Engineer: The target is a HIT domain-containing protein from the Terrabacteria group, possibly a single domain of it. Its site spans helices and nearby loops, and the binder is an antibody Fv.

Target: MFSSQPFDMDAYEKRSKGPCFICEMLAGNPDYHHHLIYEDQTTVAFLNTYPTVYGYVLVAPREHREQATGDFTLEDYLVLQRLIYQISEALRQVLPTERVYILTLGSQQANRHVHWHIVPLPPGVPYEQQQTAVLDISRGMLSIADEEMAVLAQTIRQAMDPHAAPHSGGMLG

Starting binder: VH: QVQLVQSGAEVKKPGASVKVSCKAFGYTFTSYYIHWVRQAPGQGLEWVGWIKLENGRTNYAQKFQGRVTMTRDTSISTAYMELSRLRSDDTAVYYCARSRLMNMRNIIWGQGTMVTVSS VL: DIQMTQSPSSVSASVGDRVTIACRASESVAILLNWYQQRPGKAPQLLIYAASTLQSGVPSRFSGSGSGTDFTLTINSLQPEDFATYYCQQNLITSSTFGGGTKLEIK

Computed backbone of the complex, before any changes:
């Protein structure tokens, strides 16, 4: 069982005034290291380093974009949404999941690069900790060993269904 | 009622093959995975592999790679496990188990099929 | 392959006792660990999945904990129907391995 620990809001606020965390991650900055689940030339999925729920995934375009629809063609948007579907189904296969939350927020801070939160809410979570409470890191966050995060990311990747891929659905055989 | 019914006991000689069937009742067959797990007399459980019933994809434990084949016939809601080149240490009860999930959760088990390998 | 070691291999206990069974993986399996109960002559039944999540219909006296490599099944206030063999299982998508089992006997 993972322990929840108090989150250092002062350190988080300082980092929020820094550079784009997704661009820094993709550039290989070790201070922004994340465990990747999937990547291709246009999209990336990775584990949240501030998880309030086990298996909390973020999905983003690799290119720095800030507007959830306004910075996408319809086709680019649907490619990203297909990946979100694949991640969500992989999470349901791997983790106890009562409900998958899917949302995108962001601000004008270091989180301005648009990204989707994919949150596999487990069974038995008290109501006051459901819904928008899963976004509130001031309530505490899970402490998970780096090796376990690596195993989790690999497991989610392995559970992804290639038949839901953007280009090929059902072309096997 | 939802259930899995397996074929009857088998007695085989070393070097032969056995094919165990697992017939599903009471639900849409293709929405699930079938796992196969065996248990030698007086011993613990051993995972053999799974088959995804929708498309027939399989994943086998390394120990059985090359000797096991899992198939299904969706028209009669039946999954099969065939184990070849039998030897005496393959003597076991073989269970099929149904799950909606790739891992073994929310499982319904068949009754087991005894396979005896003796000369 | 990931090896799963259960301890003890057997335990004697009385109705009402608290029993703890340990399971250790040779390498991290994150929380992908199941616990099963098997009565003699019956198929196994899932008790706990994802280390600590109770399967529907399982009494609350069963609980699981741990992550990574070290896991525990606890039975609080043992009942007559709990005398059985218990197995842990790592269940990574590409592989699965059971522990050797723990036989729980009436004292």
């Amino acid at each position: 069982m993972f322990s929840s620990q108090p989150f250092d809001m002062d350190a988080y606020e300082k980092r929020s005034k820094g550079p784009c965390f997704i661009c820094e991650m993709l550039a290989g900055n070790p201070d922004y290291h994340h465990h990747l689940i999937y990547e291709d030339q246009t999209t990336v999925a990775f584990l949240n380093t501030y998880p309030t729920v086990y298996g909390y995934v973020l999905v983003a375009p690799r290119e720095h974009r800030e507007q959830a629809t306004g910075d996408f063609t319809l086709e680019d948007y649907l490619v990203l949404q297909r990946l979100i579907y694949q991640i969500s189904e992989a999470l349901r296969q791997v983790l106890p999941t009562e409900r998958v939350y899917i949302l995108t927020l962001g601000s004008q801070q270091a989180n301005r690069h648009v990204h989707w939160h994919i949150v596999p809410l487990p069974p038995g979570v008290p109501y006051e900790q459901q819904q928008t409470a899963v976004l509130d890191i001031s309530r505490g966050m899970l402490s998970i060993a780096d090796e376990e995060m690596a195993v989790l990311a690999q497991t989610i990747r392995q559970a992804m269904d290639p038949h839901a891929a953007p280009h090929s659905g059902g072309m096997l055989g | 009622q939802v259930q899995l019914v397996q074929s009857g006991a088998e007695v085989k000689k070393p070097g032969a093959s056995v094919k165990v069937s697992c017939k599903a009742f009471g639900y849409t067959f293709t929405s699930y995975y079938i796992h196969w797990v065996r248990q030698a007399p007086g011993q613990g459980l051993e995972w053999v592999g799974w088959i995804k019933l929708e498309n027939g994809r399989t994943n086998y434990a390394q120990k059985f790679q090359g000797r096991v084949t899992m198939t299904r016939d969706t028209s009669i809601s039946t999954a099969y496990m065939e184990l070849s080149r039998l030897r005496s240490d393959d003597t076991a009860v073989y269970y099929c188990a149904r799950s909606r999930l790739m891992n073994m959760r929310n499982i319904i088990w068949g009754q087991g099929t005894m396979v005896t390998v003796s000369s | 392959d990931i090896q799963m070691t259960q301890s003890p291999s057997s335990v004697s206990a009385s109705v009402g006792d608290r029993v703890t069974i340990a399971c250790r993986a040779s390498e991290s399996v994150a929380i992908l660990l199941n616990w099963y109960q098997q009565r003699p002559g019956k198929a196994p039944q899932l008790l706990i999945y994802a280390a600590s999540t109770l399967q529907s219909g399982v009494p609350s006296r069963f609980s699981g904990s741990g992550s990574g490599t070290d896991f525990t099944l606890t039975i609080n206030s043992l009942q007559p129907e709990d005398f059985a063999t218990y197995y842990c299982q790592q269940n990574l998508i590409t592989s699965s391995t059971f522990g050797g089992g723990t036989k729980l006997e009436i004292k």

Analyst: All structures and binding outcomes here are computed predictions, not measurements. H: and L: mark the binder's heavy and light chains, numbered sequentially, and target residues have no prefix.

Engineer: What does L:S28->K/L:A30->G do in CDR-L1?

Analyst: It is predicted to weaken binding greatly. Originally L:S28 grazes E147, E148 and V151, while L:A30 rests on V151. The mutant has no reliable pose, and the substitutions' effects cannot be separated.

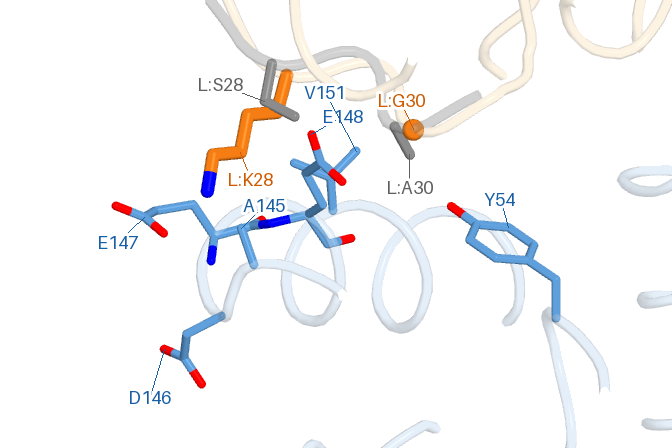
L:S28->K/L:A30->G is overlaid near E147, E148 and V151, with old side chains gray, new ones orange and target residues blue. Each close-up shows one of several predicted models, with close polar atoms joined by dashes; a bond that most other predictions lack is treated as absent in the text.

Engineer: And L:S28->D/L:A30->K?

Analyst: That comes out far behind in the prediction, with no dependable placement. Aspartate might repel E147 and E148, or lysine might crowd V151.

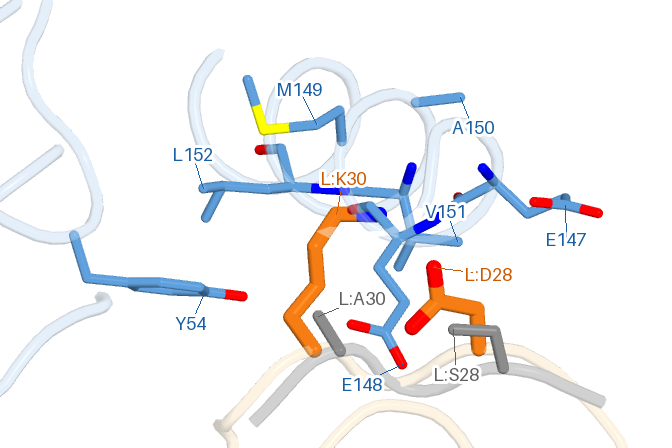
L:S28->D/L:A30->K is overlaid beside E147, E148 and V151.

Engineer: What about L:L32->F in the same loop?

Analyst: The modelled interface improves, making this the reference, the design later mutants build on. Leucine touches V94 and T155; phenylalanine also reaches L95 and L152, probably filling a hydrophobic patch more fully. L:I93 gains packing too, although the H:K52 salt bridge to D161 and some heavy-chain hydrogen bonds to Q93 disappear.

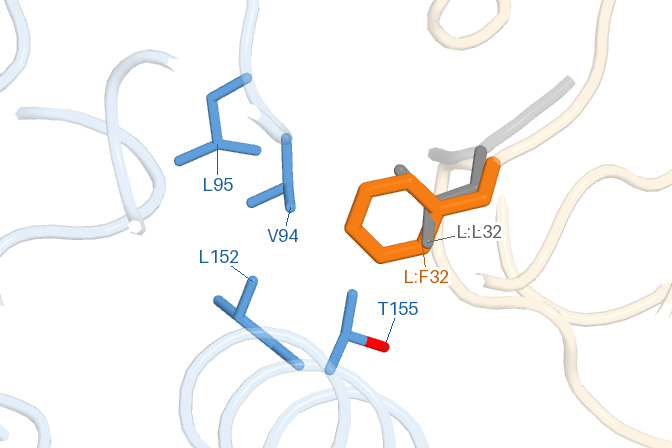
L:L32->F is shown with V94, L95, L152 and T155.

Engineer: How does L:A30->Y fare?

Analyst: It is strongly disfavored by the calculation. Alanine fits against V151, whereas tyrosine yields no trustworthy pose, suggesting there is little room here.

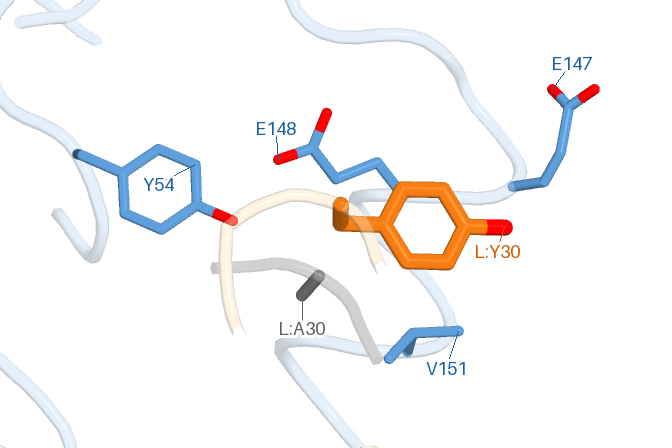
L:A30->Y appears with Y54, E147, E148 and V151.

Engineer: And H:R105->E in CDR-H3?

Analyst: It is predicted to strengthen binding and joins the reference. Arginine by now only brushes L95 and P96, and glutamate scarcely reaches T97, so the benefit may be indirect. H:K52 regains its salt bridge with D161, and H:R100 settles against R92 and Q93.

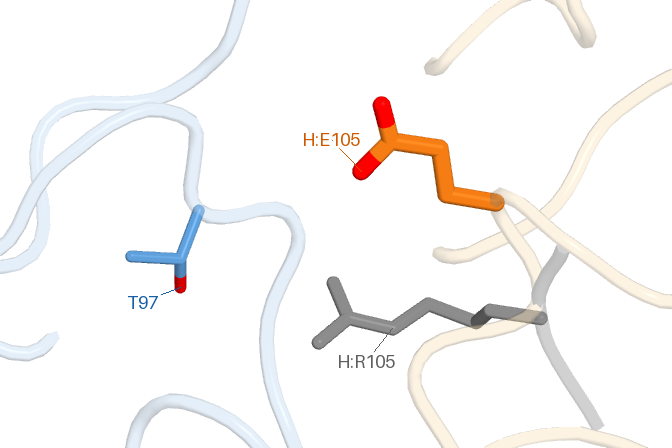
H:R105->E is shown near T97.

Engineer: What happens with L:F32->R?

Analyst: It is predicted to be severely damaging. The ring's packing gives way to an uncertain pose, plausibly because a charge is poorly accommodated among V94, L95 and L152.

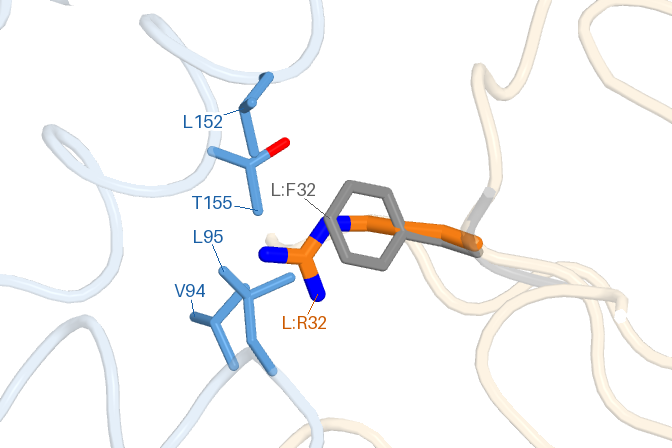
L:F32->R is overlaid against V94, L95, L152 and T155.

Engineer: What about H:N103->F?

Analyst: The modelled interface deteriorates. This CDR-H3 asparagine hydrogen-bonds to the backbone of R92 and L95, and through its own backbone to Q93. Phenylalanine trades those bonds for packing against V94 and L95, apparently a poor exchange, and H:R100 loses its packing.

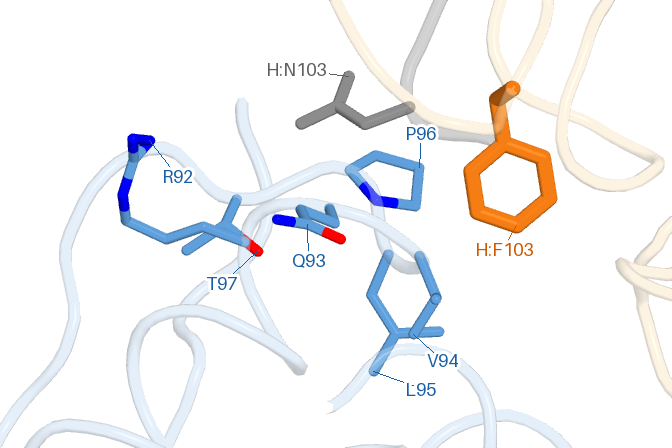
H:N103->F appears alongside R92 through T97.

Engineer: And H:Y33->F/L:F32->T?

Analyst: The pair comes out far behind in the prediction. The binder docks differently: H:F33 meets V94 and P96, where tyrosine only skimmed Q93, and L:T32 lies on V151, away from the ring's former patch. Losing that light-chain ring is a plausible cause, but it isn't isolated here.

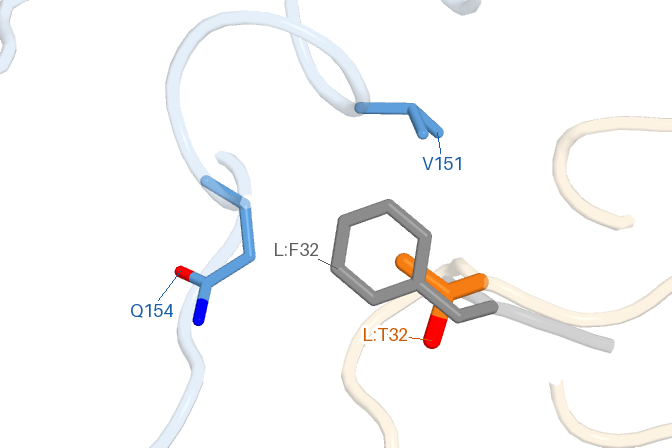
L:F32->T is shown in the new pose with V151 and Q154.

Engineer: How about H:N103->M/L:I31->E?

Analyst: The calculation heavily disfavors it, and no convincing pose emerges. Methionine cannot reproduce asparagine's side-chain hydrogen bonds, while glutamate puts a charge where isoleucine nestles against M1, F2 and Y54. Either could be responsible.

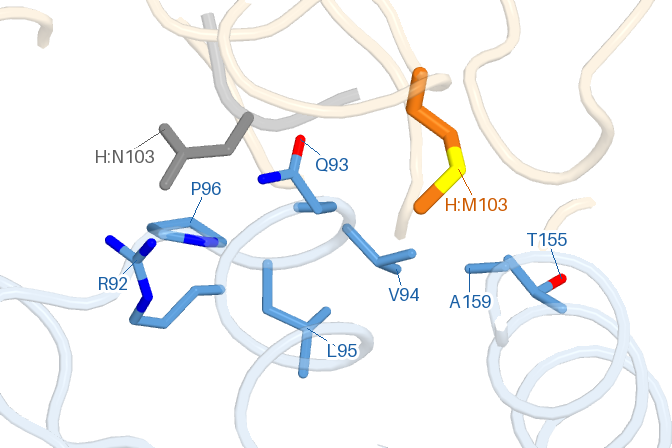
H:N103->M is overlaid near R92 through P96.

Engineer: What does L:F32->S do?

Analyst: It is predicted to weaken binding sharply, leaving the placement unresolved. Small, polar serine presumably cannot cover the patch that phenylalanine occupies.

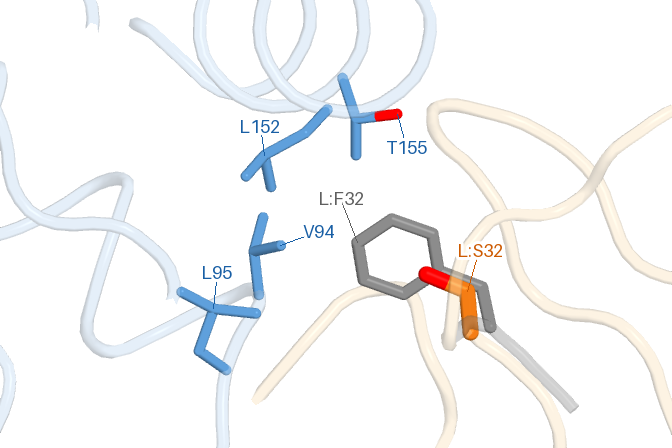
L:F32->S is overlaid with V94, L95, L152 and T155.

Engineer: And L:S28->F/L:S52->N?

Analyst: This is predicted to be tolerated, with no real gain, so the reference stays. L:F28 turns serine's glancing contact into packing against E147, E148 and V151, while L:N52 in CDR-L2 merely brushes M1, as serine does. Losses may offset that packing: L:F32 leaves L152, and L:S67 and L:G68 stop hydrogen-bonding to E148.

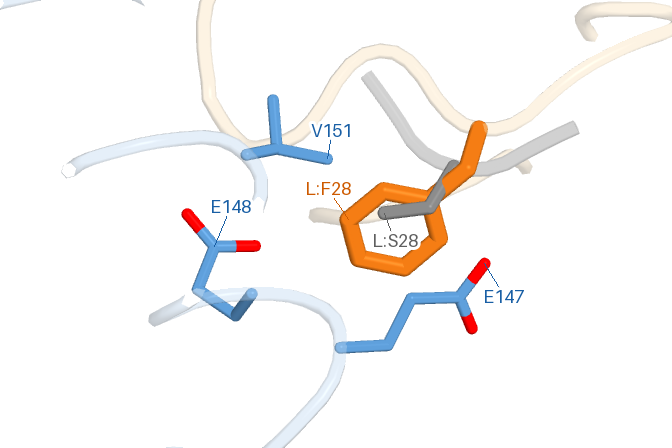
L:S28->F appears beside E147, E148 and V151.

Engineer: What about H:Y33->N in CDR-H1?

Analyst: It comes out about level in the prediction and isn't kept. Asparagine hydrogen-bonds to Q93, which tyrosine only grazes, but H:L101 loses contact with A159 and L:I93 with T155, perhaps cancelling the benefit.

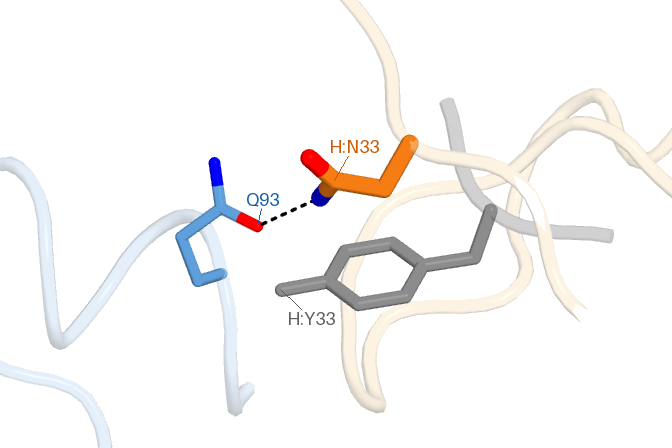
H:Y33->N is shown with Q93.

Engineer: And H:R57->K in CDR-H2?

Analyst: Predicted binding is essentially unchanged, and arginine stays. It only skims Q158 through P162, while lysine makes no lasting contact, so there seems to be little to lose.

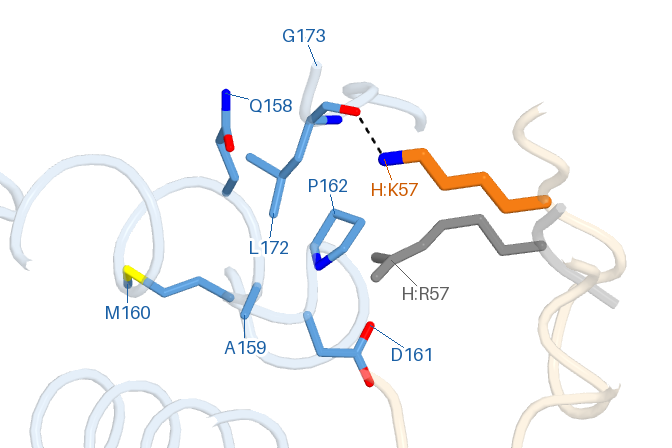
H:R57->K appears near Q158 through P162.

Engineer: How does H:R100->E/L:A50->K fare?

Analyst: It is predicted to be highly damaging, with no credible pose. In the reference, H:R100 lies against R92 and Q93 despite R92's like charge, and L:A50 sits on P96. Glutamate might seem a natural partner for R92, but lost arginine packing or a lysine crowding P96 could outweigh that.

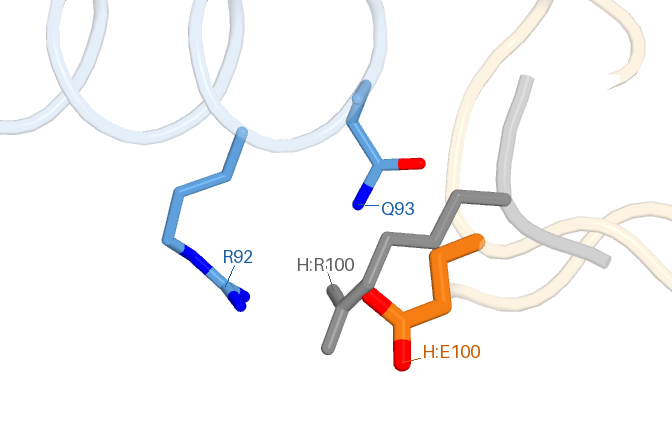
H:R100->E is overlaid beside R92 and Q93.

Engineer: What about H:N103->T?

Analyst: It is disfavored by the calculation. Threonine contacts V94, L95 and P96 without asparagine's hydrogen bonds, and H:R100 and H:L101 lose packing. Together with the phenylalanine result, this suggests that asparagine's particular reach and polar groups suit the exposed target backbone.

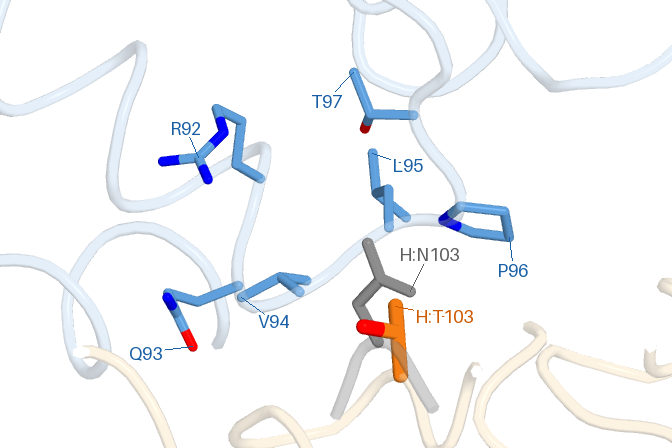
H:N103->T is shown along R92 through T97.

Engineer: And L:F32->L?

Analyst: The reversion comes out behind in the prediction. Leucine keeps T155 but gives up V94, L95 and L152. It costs less than serine or arginine, consistent with both hydrophobicity and size mattering here.

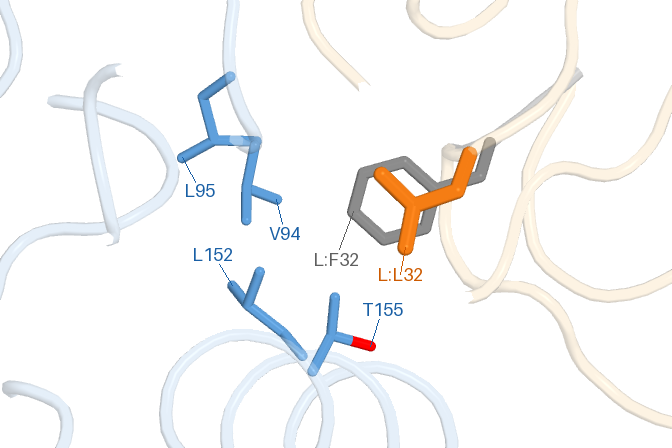
L:F32->L appears with V94, L95, L152 and T155.

Engineer: What does H:M102->L/L:I93->V do?

Analyst: It is predicted to be advantageous and becomes the reference. H:L102 keeps methionine's backbone pairing with Q93, adds further hydrogen bonding to it, and shifts its packing from V94 and T155 to Q93 and A159. In CDR-L3, L:V93 retains Q158 and A159 but releases T155. H:Y33 also closes onto Q93. A snugger fit around Q93 may explain the gain, though neither substitution can take sole credit.

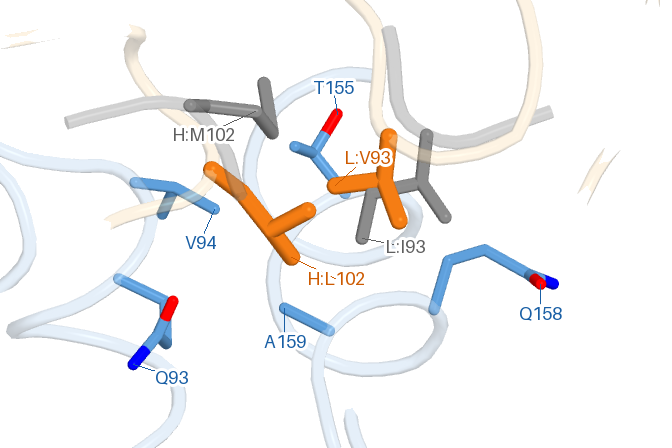
H:M102->L/L:I93->V is shown with Q93, V94, T155, Q158 and A159.

Engineer: Which design is best overall?

Analyst: The one carrying H:M102->L/H:R105->E/L:L32->F/L:I93->V. It comes out far ahead of the start in the prediction, with a confidently modelled interface.

Final binder: VH: QVQLVQSGAEVKKPGASVKVSCKAFGYTFTSYYIHWVRQAPGQGLEWVGWIKLENGRTNYAQKFQGRVTMTRDTSISTAYMELSRLRSDDTAVYYCARSRLLNMENIIWGQGTMVTVSS VL: DIQMTQSPSSVSASVGDRVTIACRASESVAIFLNWYQQRPGKAPQLLIYAASTLQSGVPSRFSGSGSGTDFTLTINSLQPEDFATYYCQQNLVTSSTFGGGTKLEIK

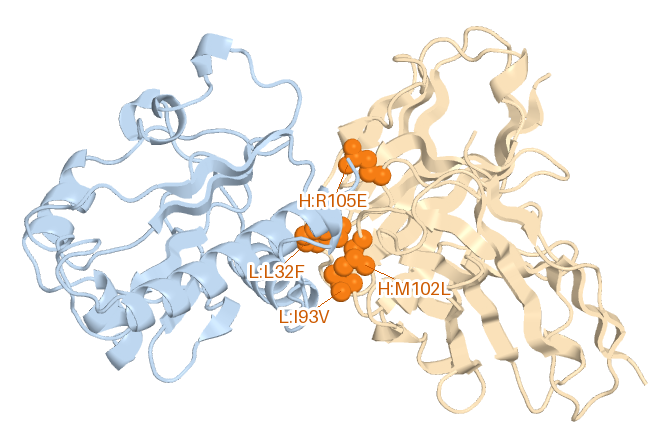
The whole final complex shows the target in pale blue, the binder in pale orange and the substituted side chains as orange spheres.

Engineer: So what does this target want from a binder?

Analyst: The predictions favor a large hydrophobic side chain, L:F32, against V94, L95, L152 and T155. Around it, nonpolar L:I31 covers F2 and Y54, while small L:A30 and L:A50 meet V151 and P96. CDR-H3 pairs its backbone with Q93 through H:L102 and H:N103. Asparagine is preferred at the latter position, although its side-chain hydrogen bonds are absent from the final model. H:L102 and L:V93 are favored as a pair, and H:E105 is favored with little direct contact. At the edges, H:K52, H:N55 and H:R57 engage D161, and L:S67 and L:G68 hydrogen-bond to E148.

The predictions argue against shrinking or charging L:F32, putting a bulky ring at L:A30, or swapping H:N103 for a side chain that only packs. Introducing charge at L:I31 or L:A50 also looks risky, though that evidence comes only from paired substitutions.